An aspartate on a helix of UPF0235 protein SAMN05444272_3700 stands out at this binding site: the starting antibody Fv meets it with two positive charges and an aromatic ring. Every structure and binding outcome here comes from computation rather than experiment.

Target sequence: MSGAAKPWRLSGDDILIDVRLTPKAAKDGVDGLEILSDGRPVLKARVRAVPEKGAANKALTQLMAKTLGLPKSAVALDSGSTSRLKTLRIANPDADTQAQLDALCAEPSS

Starting design: VH: QVQLKESGPGLVAPSQSLSITCTVSGFSLDDYNVHWVRQPPGKGLEWLGIIFVIGLPVYDSALMSRLSISKDNSKSQVFLKMNSLQSTDTAMYYCASGDGESKGGIQYWGQGTLVTVSA VL: DVLMTQTPLSLPVSLGDQASISCRSSQILLFFNGNTRLEWYLQKPGQSPKLLIYKVSNRYSGVPDRFSGSGSGTDFTLKISGVEAEDLGVYYCFQATGIPKTFGGGTQLEIK

The predicted pose of the binder on its target:
Amino acid sequence: MSGAAKPWRLSGDDILIDVRLTPKAAKDGVDGLEILSDGRPVLKARVRAVPEKGAANKALTQLMAKTLGLPKSAVALDSGSTSRLKTLRIANPDADTQAQLDALCAEPSS
Amino acid sequence: QVQLKESGPGLVAPSQSLSITCTVSGFSLDDYNVHWVRQPPGKGLEWLGIIFVIGLPVYDSALMSRLSISKDNSKSQVFLKMNSLQSTDTAMYYCASGDGESKGGIQYWGQGTLVTVSA
Amino acid sequence: DVLMTQTPLSLPVSLGDQASISCRSSQILLFFNGNTRLEWYLQKPGQSPKLLIYKVSNRYSGVPDRFSGSGSGTDFTLKISGVEAEDLGVYYCFQATGIPKTFGGGTQLEIK
């Protein structure tokens, strides 16, 4: 994979990750890297939750925390509350967090 | 109550493969990473690798060509496989984990299983 | 990979003495956000290792306050004030700041 094609970056003490969310999906899941038409890399994610009253946003942060083996409080929405393109904040990451993110973001999305 | 228990073959001939199973209880492999550590008799601890929640294994650099770590979350089991055994692979083998809320260390250790590689 | 070097290899003490164990890393142990995952373990004869200290200076639950960890960069120290018989065994430092994770070679604390 290209070194320029990762959807996450450092931000202060934290990591930010850009996600394309599909709500009302059949299953919750993190589906890997997608390169948007403008060249931006994102991590694809699907949640069963509907996109109303923040339900999909909450399901996304919980899905990401579970996927990375982190407490729910370690993952929060940073921006994109009404957009399918969202930025999540992962609090106080370590090398294990980075290794897992690199693995999740290495596989081409279908 | 968190527990880990290793089950291995005991005695293995040189050039054969080692398979050890770590059975965990009191926590879910969906939530916690698991380390493998070995200790040759009378010598120090040697970190072998970790398997992350997502199923990604990472290994010690010197051993990675011979080592495989995998898991089956539904059975609460983690597996260590090592190929091409030599007498220097004789050691006590441990599986170990920390709790999911602390990034502060390896809190829970199995009792270990001794593997002897003998001609 | 990060090499962890412990000194001394053997540390004979009298009960009640202070013991000091050094651990040096071949690379600065610092994650981008300032975190250092440097841990200390005690292994008593015939037992599995037990966690004493994590993140350089935090005592794990149930560890007596006579144990203290300190250090930064490449130099780390475990101190035991007023050594007791139950403290005897082999002490290991362990870095989890980077991957692969690595143990030090061990320091045997023994009564002279």
């Amino acid at each position: 994979m290209s070194g320029a094609a990762k959807p996450w970056r450092l931000s202060g003490d934290d990591i930010l990750i850009d996600v394309r969310l599909t709500p009302k999906a059949a299953k919750d899941g993190v589906d890997g890297l997608e390169i948007l038409s403008d060249g931006r890399p994102v991590l694809k994610a699907r949640v069963r939750a509907v996109p109303e009253k923040g339900a999909a946003n909450k399901a996304l942060t919980q899905l990401m925390a579970k996927t990375l083996g982190l407490p729910k409080s370690a993952v929060a929405l940073d921006s994109g509350s009404t957009s399918r393109l969202k930025t999540l904040r992962i609090a106080n990451p370590d090398a294990d967090t980075q290794a897992q993110l690199d693995a999740l973001c290495a596989e081409p999305s279908s | 109550q968190v527990q880990l228990k290793e089950s291995g073959p005991g005695l293995v001939a040189p050039s054969q493969s080692l398979s050890i199973t770590c059975t965990v209880s009191g926590f879910s492999l969906d939530d916690y990473n698991v380390h493998w550590v070995r200790q040759p008799p009378g010598k120090g601890l040697e970190w072998l690798g970790i398997i992350f929640v997502i199923g990604l294994p990472v290994y010690d650099s010197a051993l990675m060509s011979r080592l495989s770590i995998s898991k089956d979350n539904s059975k609460s089991q983690v597996f260590l496989k090592m190929n091409s055994l030599q007498s220097t692979d004789t050691a006590m083998y441990y599986c170990a984990s920390g709790d999911g809320e602390s990034k502060g260390g390896i809190q829970y250790w199995g009792q270990g299983t001794l593997v002897t590689v003998s001609a | 990979d990060v090499l962890m070097t412990q000194t001394p290899l053997s540390l004979p003490v009298s009960l009640g003495d202070q013991a000091s164990i050094s651990c040096r890393s071949s690379q600065i142990l610092l994650f981008f956000n300032g975190n250092t995952r440097l841990e200390w373990y005690l292994q008593k004869p015939g037992q599995s290792p037990k966690l004493l200290i994590y993140k350089v200076s935090n005592r794990y639950s149930g560890v007596p306050d006579r144990f203290s960890g300190s250090g930064s960069g490449t130099d780390f120290t475990l101190k035991i004030s007023g050594v007791e018989a139950e403290d005897l065994g082999v002490y290991y430092c362990f870095q989890a700041t980077g991957i692969p994770k690595t143990f030090g070679g061990g320091t045997q604390l023994e009564i002279k």

That aspartate is the target's Asp96, with numbering sequential along each chain rather than by an antibody scheme. Each mutant is built on the best design so far, and its changes are kept only if it does better.

## Mutant 1: two light-chain loops

With light-chain Phe31Ile + Lys101Val, the predicted hold on the target loosens sharply. Phe31, in CDR-L1, lies against the target's Pro93, Asp94, Ala95 and Gln98, while Lys101, in CDR-L3, forms a salt bridge with Asp96. Isoleucine lacks the flat ring and valine the charge. Either loss could matter, but the mutant has no reliable placement to inspect.

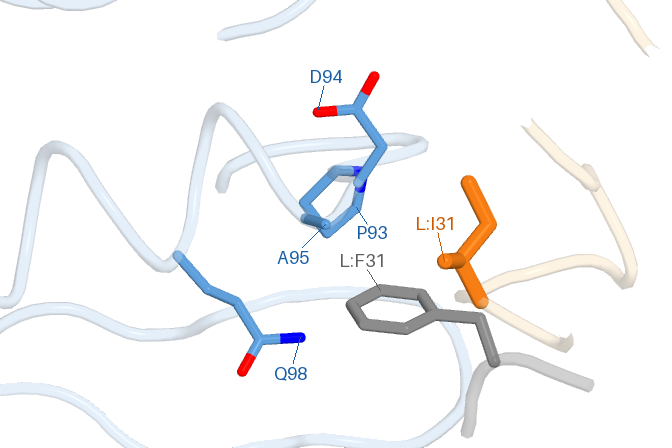
Light-chain Phe31Ile near target Pro93, Asp94, Ala95 and Gln98, with the old side chain gray, the new one orange and target residues blue. These views use one predicted model apiece and draw its polar contacts as dashes; the text follows the consensus of the predictions, so the two can differ.

## Mutant 2: a ring and an amide

The heavy-chain Phe52Asn + light-chain Asn33Met substitutions greatly reduce predicted affinity, leaving the binding geometry uncertain. Phe52, in CDR-H2, covers the target's Asp96, Ala99 and Gln100. Asn33 hydrogen-bonds to the target backbone at Asp13 and Pro93. Asparagine offers less packing surface than phenylalanine, and methionine's side chain cannot donate those bonds.

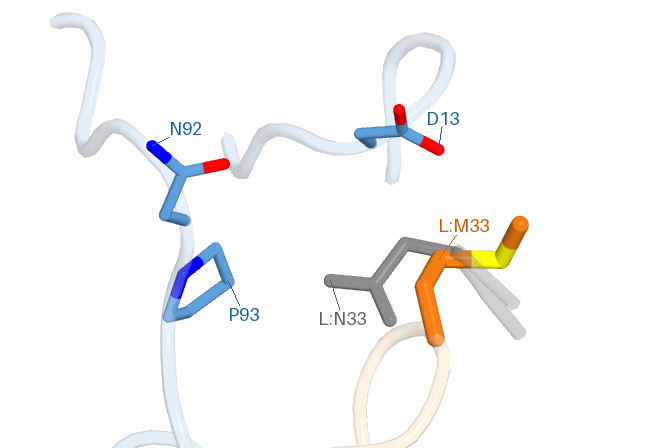
Light-chain Asn33Met near target Asp13, Asn92 and Pro93.

## Mutant 3: CDR-H1 and CDR-H2

Under heavy-chain Asp30Gln + Phe52Trp, computed affinity moves steeply downward. Position 30 only grazes the target's Lys66 before and after, though a negative charge near that lysine is gone. Trp52 keeps the target's Ala99 and Gln100 but loses Asp96, suggesting that the larger ring sits differently on the helix.

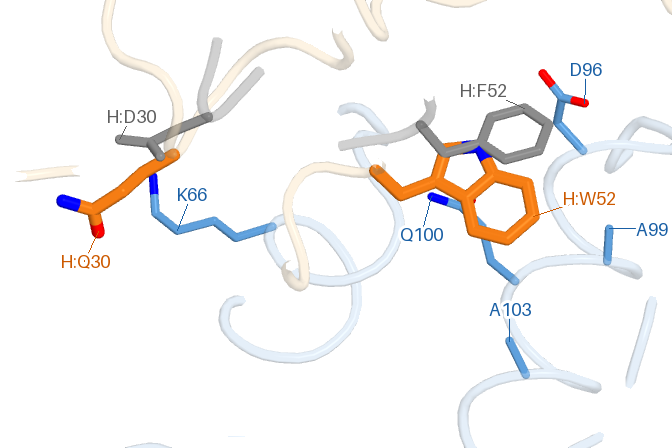
Heavy-chain Asp30Gln + Phe52Trp with target Lys66, Asp96, Ala99, Gln100 and Ala103.

## Mutant 4: two phenylalanines

If heavy-chain Phe52Trp + light-chain Phe31Ile go ahead, the best design so far is expected to remain much the better binder. Both original rings rest on the target's stretch from Pro93 to Gln100, and the mutant finds no dependable position. Each change has now appeared in two poor pairs, though never alone.

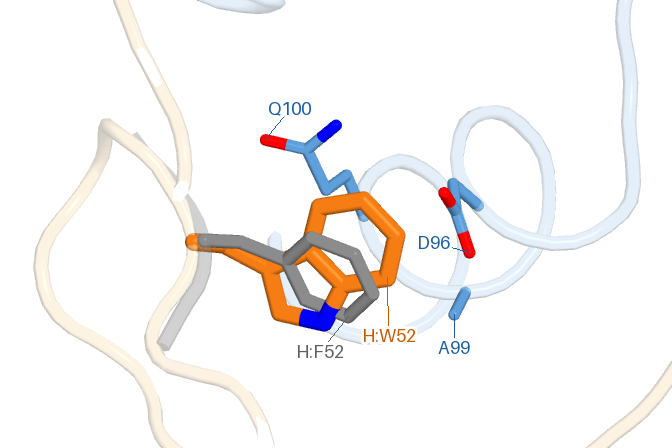
Heavy-chain Phe52Trp, laid onto the earlier design's pose, with target Asp96, Ala99 and Gln100.

## Mutant 5: longer polar side chains

All told, the heavy-chain Ile54Gln + Gly100Arg mutant is predicted to bind about as well as the starting design. Ile54 touches the target's Thr67, Gln100 and Leu104, whereas glutamine keeps only Gln100. In CDR-H3, Arg100 packs against the target's Gly69, which glycine merely brushes, and heavy-chain Glu101 reaches the target's Pro71. Gains and losses may cancel, and neither change is kept.

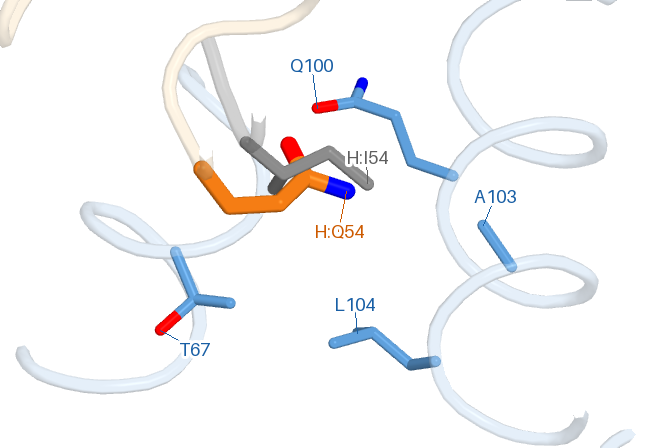
Heavy-chain Ile54Gln with target Thr67, Gln100, Ala103 and Leu104.

## Mutant 6: shifting charges

With heavy-chain Val53Glu + Lys103Met, the modelled grip weakens greatly, and no convincing complex forms. Val53 only skims the target's Lys66, Thr67, Gly69 and Gln100, and Lys103 its Leu70 and Asp94. Such faint contacts explain little, but adding a negative charge and removing a positive one may suit this aspartate-rich site poorly.

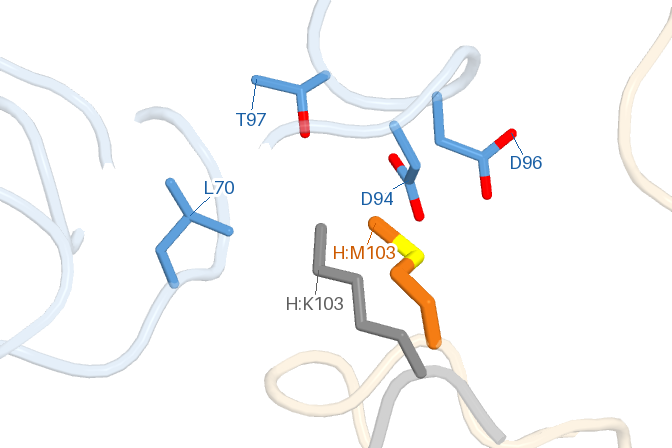
Heavy-chain Lys103Met, laid onto the earlier design's pose, with target Leu70, Asp94, Asp96 and Thr97.

## Mutant 7: similar side chains

The heavy-chain Val53Thr + light-chain Lys101Arg substitutions sharply reduce predicted affinity. Threonine adds a hydroxyl where valine lightly meets the target, and arginine keeps the charge that pairs with the target's Asp96 but broadens its tip. Without a trustworthy structure the cause stays open, yet even conservative pairs can be costly.

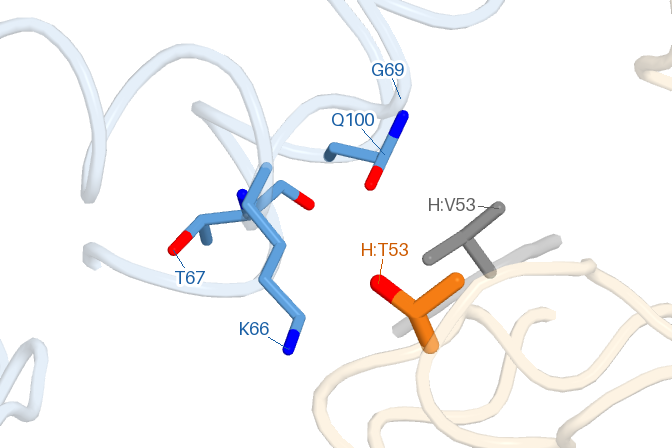
Heavy-chain Val53Thr near target Lys66, Thr67, Gly69 and Gln100.

## Mutant 8: two aliphatic replacements

Under heavy-chain Ile54Val + Lys103Leu, predicted affinity moves downward. Val54 retains the target's Thr67, Gln100 and Leu104, and heavy-chain Leu56 even gains its Ala99. Leu103 still grazes the target's Asp94 but no longer Leu70. The contacts hardly explain the decline, although losing a positive charge near Asp94 may contribute.

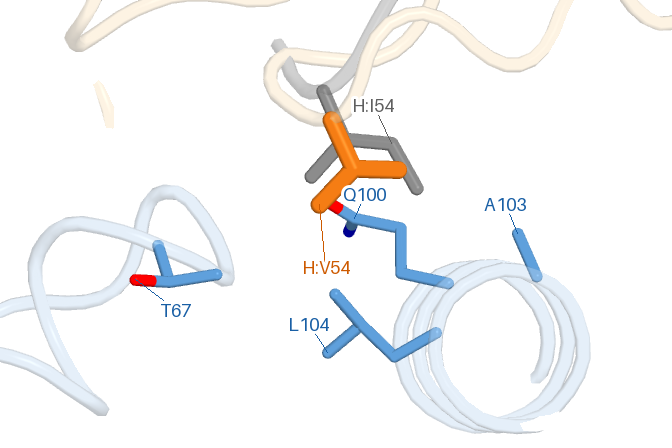
Heavy-chain Ile54Val with target Thr67, Gln100, Ala103 and Leu104.

## Mutant 9: charges in the light chain

If light-chain Phe31Arg + Thr97Asp go ahead, the best design so far is predicted to stay far ahead. Arginine replaces the ring lying over the target's Pro93 to Ala95. Aspartate replaces a threonine that brushes the target's Ala95, potentially bringing negative charge near Asp94 and Asp96. The mutant's placement is too uncertain to assign blame.

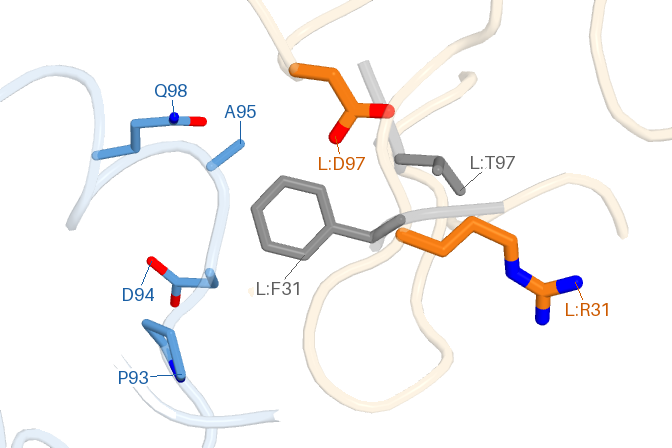
Light-chain Phe31Arg + Thr97Asp near target Pro93, Asp94, Ala95 and Gln98.

## Mutant 10: two hydroxyls

All told, the heavy-chain Leu56Ser + light-chain Phe31Tyr mutant is predicted to bind more strongly, and both changes are carried forward. Tyr31 preserves the packing on the target's Pro93, Asp94 and Ala95 while adding hydrogen bonds to Gln98 and the Asp94 backbone. Ser56 gives up most of leucine's contact with the target's Ala103.

Meanwhile, the heavy-chain Ile54 backbone gains a hydrogen bond to the target's Gln100, and heavy-chain Glu101 settles against its Pro71. A ring that also hydrogen-bonds plausibly helps, but the smaller serine may share the credit.

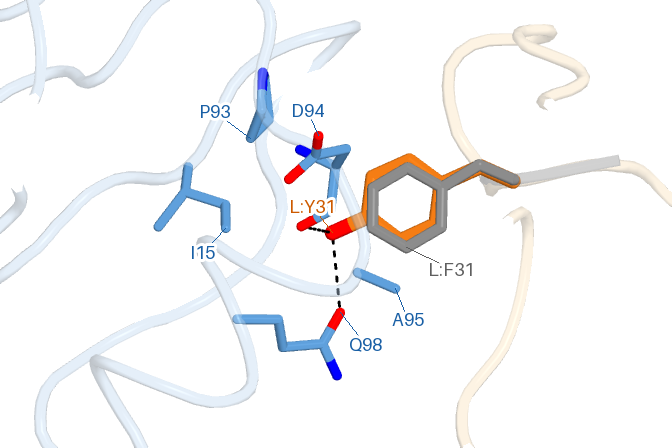
Light-chain Phe31Tyr with target Ile15, Pro93, Asp94, Ala95 and Gln98.

## Mutant 11: heavy-chain positions 56 and 104

With heavy-chain Ser56Leu + Gly104Ile, the predicted hold loosens. Leu56 regains the target's Ala103, and position 104 makes no lasting contact as either residue. Heavy-chain Glu101 picks up the target's Leu70, but heavy-chain Val53 leaves Gly69 and heavy-chain Ile54 loses its backbone bond to Gln100. Added bulk in either loop may shift the fit.

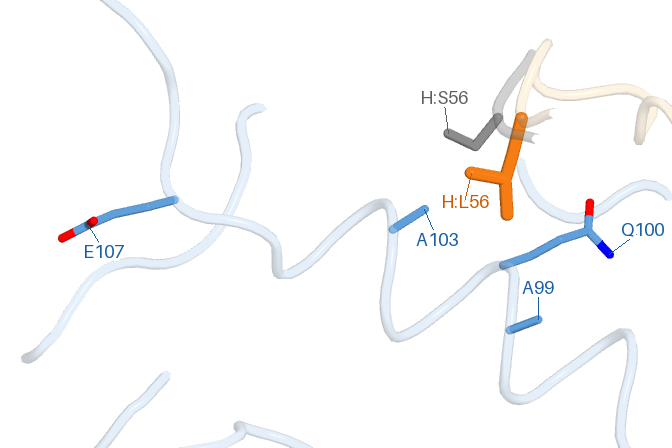
Heavy-chain Ser56Leu with target Ala99, Gln100, Ala103 and Glu107.

## Mutant 12: a leucine in each chain

The heavy-chain Ser56Leu + light-chain Phe32Leu substitutions greatly reduce computed affinity. Phe32 spans the target's Leu10, Asp13, Asp14, Ile15 and Pro93, while leucine reaches only Leu10. Leu56 packs on the target's Gln100 and Ala103, but heavy-chain Phe52 loses Ala99 and the heavy-chain Ile54 backbone bond disappears again. That repetition hints that leucine at 56 disturbs CDR-H2.

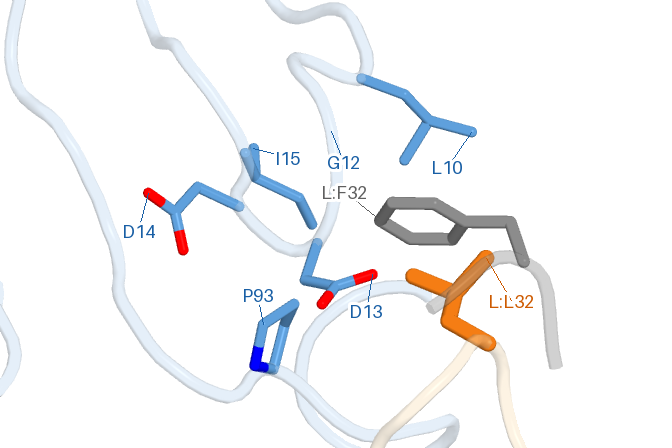
Light-chain Phe32Leu with target Leu10, Gly12, Asp13, Asp14, Ile15 and Pro93.

## Mutant 13: CDR-H3 and CDR-L3

Under heavy-chain Gly100Ala + light-chain Ile99Leu, predicted affinity moves upward, and both changes are kept. Ala100 skims the target's Gly69 as glycine does, and Leu99 rests on its Ala95 as isoleucine does, so these contacts do not explain the gain. Alanine might steady its loop, or leucine might fit more comfortably.

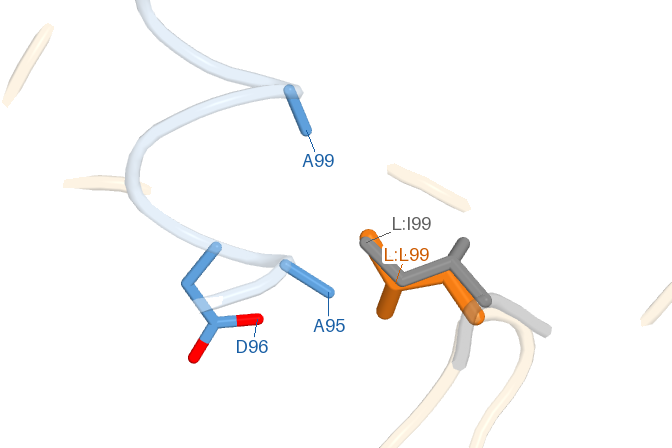
Light-chain Ile99Leu with target Ala95, Asp96 and Ala99.

## Mutant 14: two prolines

If heavy-chain Ala100Pro + light-chain Asn35Pro go ahead, the best design so far is expected to remain the better binder. Pro100 packs more closely on the target's Gly69, while Pro35 loses asparagine's faint contact with its Asn92 and Pro93. In the heavy chain, Ile54 gains the target's Leu104 but loses its backbone bond, Phe52 leaves Ala99, and Val53 leaves Leu68. Proline's backbone constraints may reposition the loops.

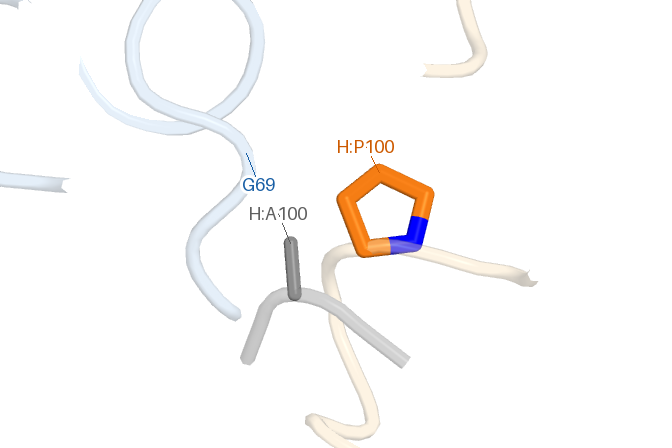
Heavy-chain Ala100Pro beside target Gly69.

## Mutant 15: larger side chains

All told, the heavy-chain Lys103Tyr + light-chain Thr97Met mutant is predicted to bind far more weakly. Lys103 now hydrogen-bonds to the target's Asn92 backbone and lies against Asp94. Tyrosine packs on the target's Leu70 and Asp94 but lacks that bond and the charge. Met97, like threonine, only brushes the target's Ala95, and light-chain Leu99 loses its contact there. New hydrogen bonds from light-chain Asn33 and Asn35 apparently cannot compensate.

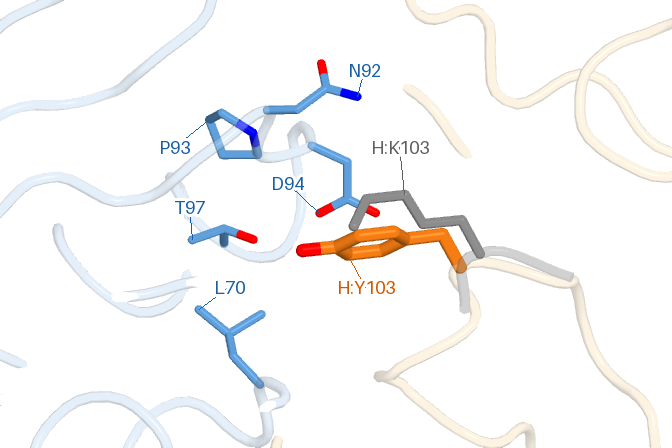
Heavy-chain Lys103Tyr with target Leu70, Asn92, Pro93, Asp94 and Thr97.

## Mutant 16: CDR-H2 and CDR-L1

With heavy-chain Val53Leu + light-chain Phe32Leu, the predicted hold is essentially unchanged, and neither change is kept. Leu53 loses valine's packing on the target's Leu68, and Leu32 retains only its Leu10 and Asp13. Heavy-chain Ile54 gains the target's Leu104, but both its backbone bond and light-chain Tyr31's bond to Asp94 vanish. The contacts do not explain the tie, which cautions against blaming Phe32Leu alone for mutant 12.

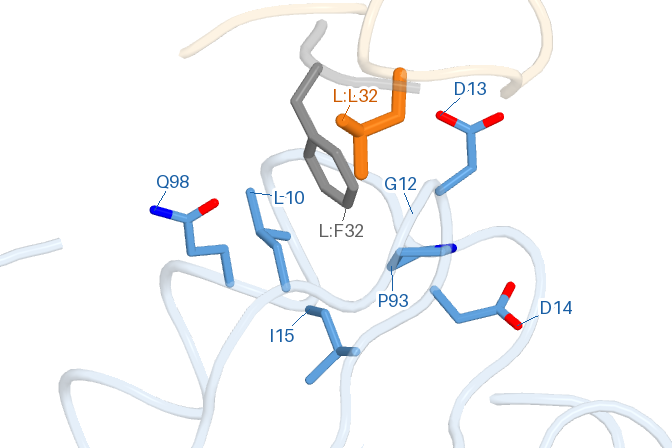
Light-chain Phe32Leu with target Leu10, Gly12, Asp13, Asp14, Ile15, Pro93 and Gln98.

## What the target asks of a binder

The best design overall is mutant 13, carrying heavy-chain Leu56Ser + Gly100Ala and light-chain Phe31Tyr + Ile99Leu. It is predicted to bind far better than the start, with a confidently modelled interface.

Final design: VH: QVQLKESGPGLVAPSQSLSITCTVSGFSLDDYNVHWVRQPPGKGLEWLGIIFVIGSPVYDSALMSRLSISKDNSKSQVFLKMNSLQSTDTAMYYCASGDAESKGGIQYWGQGTLVTVSA VL: DVLMTQTPLSLPVSLGDQASISCRSSQILLYFNGNTRLEWYLQKPGQSPKLLIYKVSNRYSGVPDRFSGSGSGTDFTLKISGVEAEDLGVYYCFQATGLPKTFGGGTQLEIK

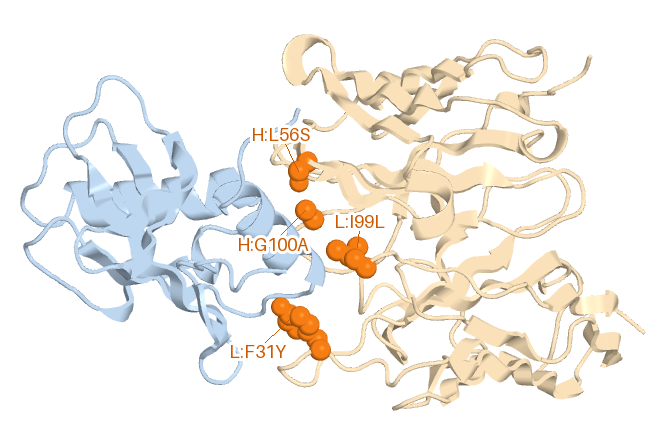
The whole final complex, with the target pale blue, the binder pale orange and side chains that differ from the start as orange spheres.

The predictions favor positive charge around the target's Asp94 and Asp96, supplied by light-chain Arg37 and Lys101 and heavy-chain Lys103. On the light chain, they favor tyrosine at 31 for packing and hydrogen bonding, asparagine at 33 for the target backbone, and leucine at 99 over the target's Ala95. Light-chain Phe32 covers a broad patch, though leucine is tolerated in one setting.

On the heavy chain, they favor Phe52 and Ile54 against the target's helices, Val53 beside its Leu68, and small residues at 56 and 100. They disfavor pairs that remove either lysine, replace heavy-chain Phe52, strip the ring from light-chain position 31, or introduce acids or prolines into these loops. Because every change is tested with a partner, each single-position preference remains an inference.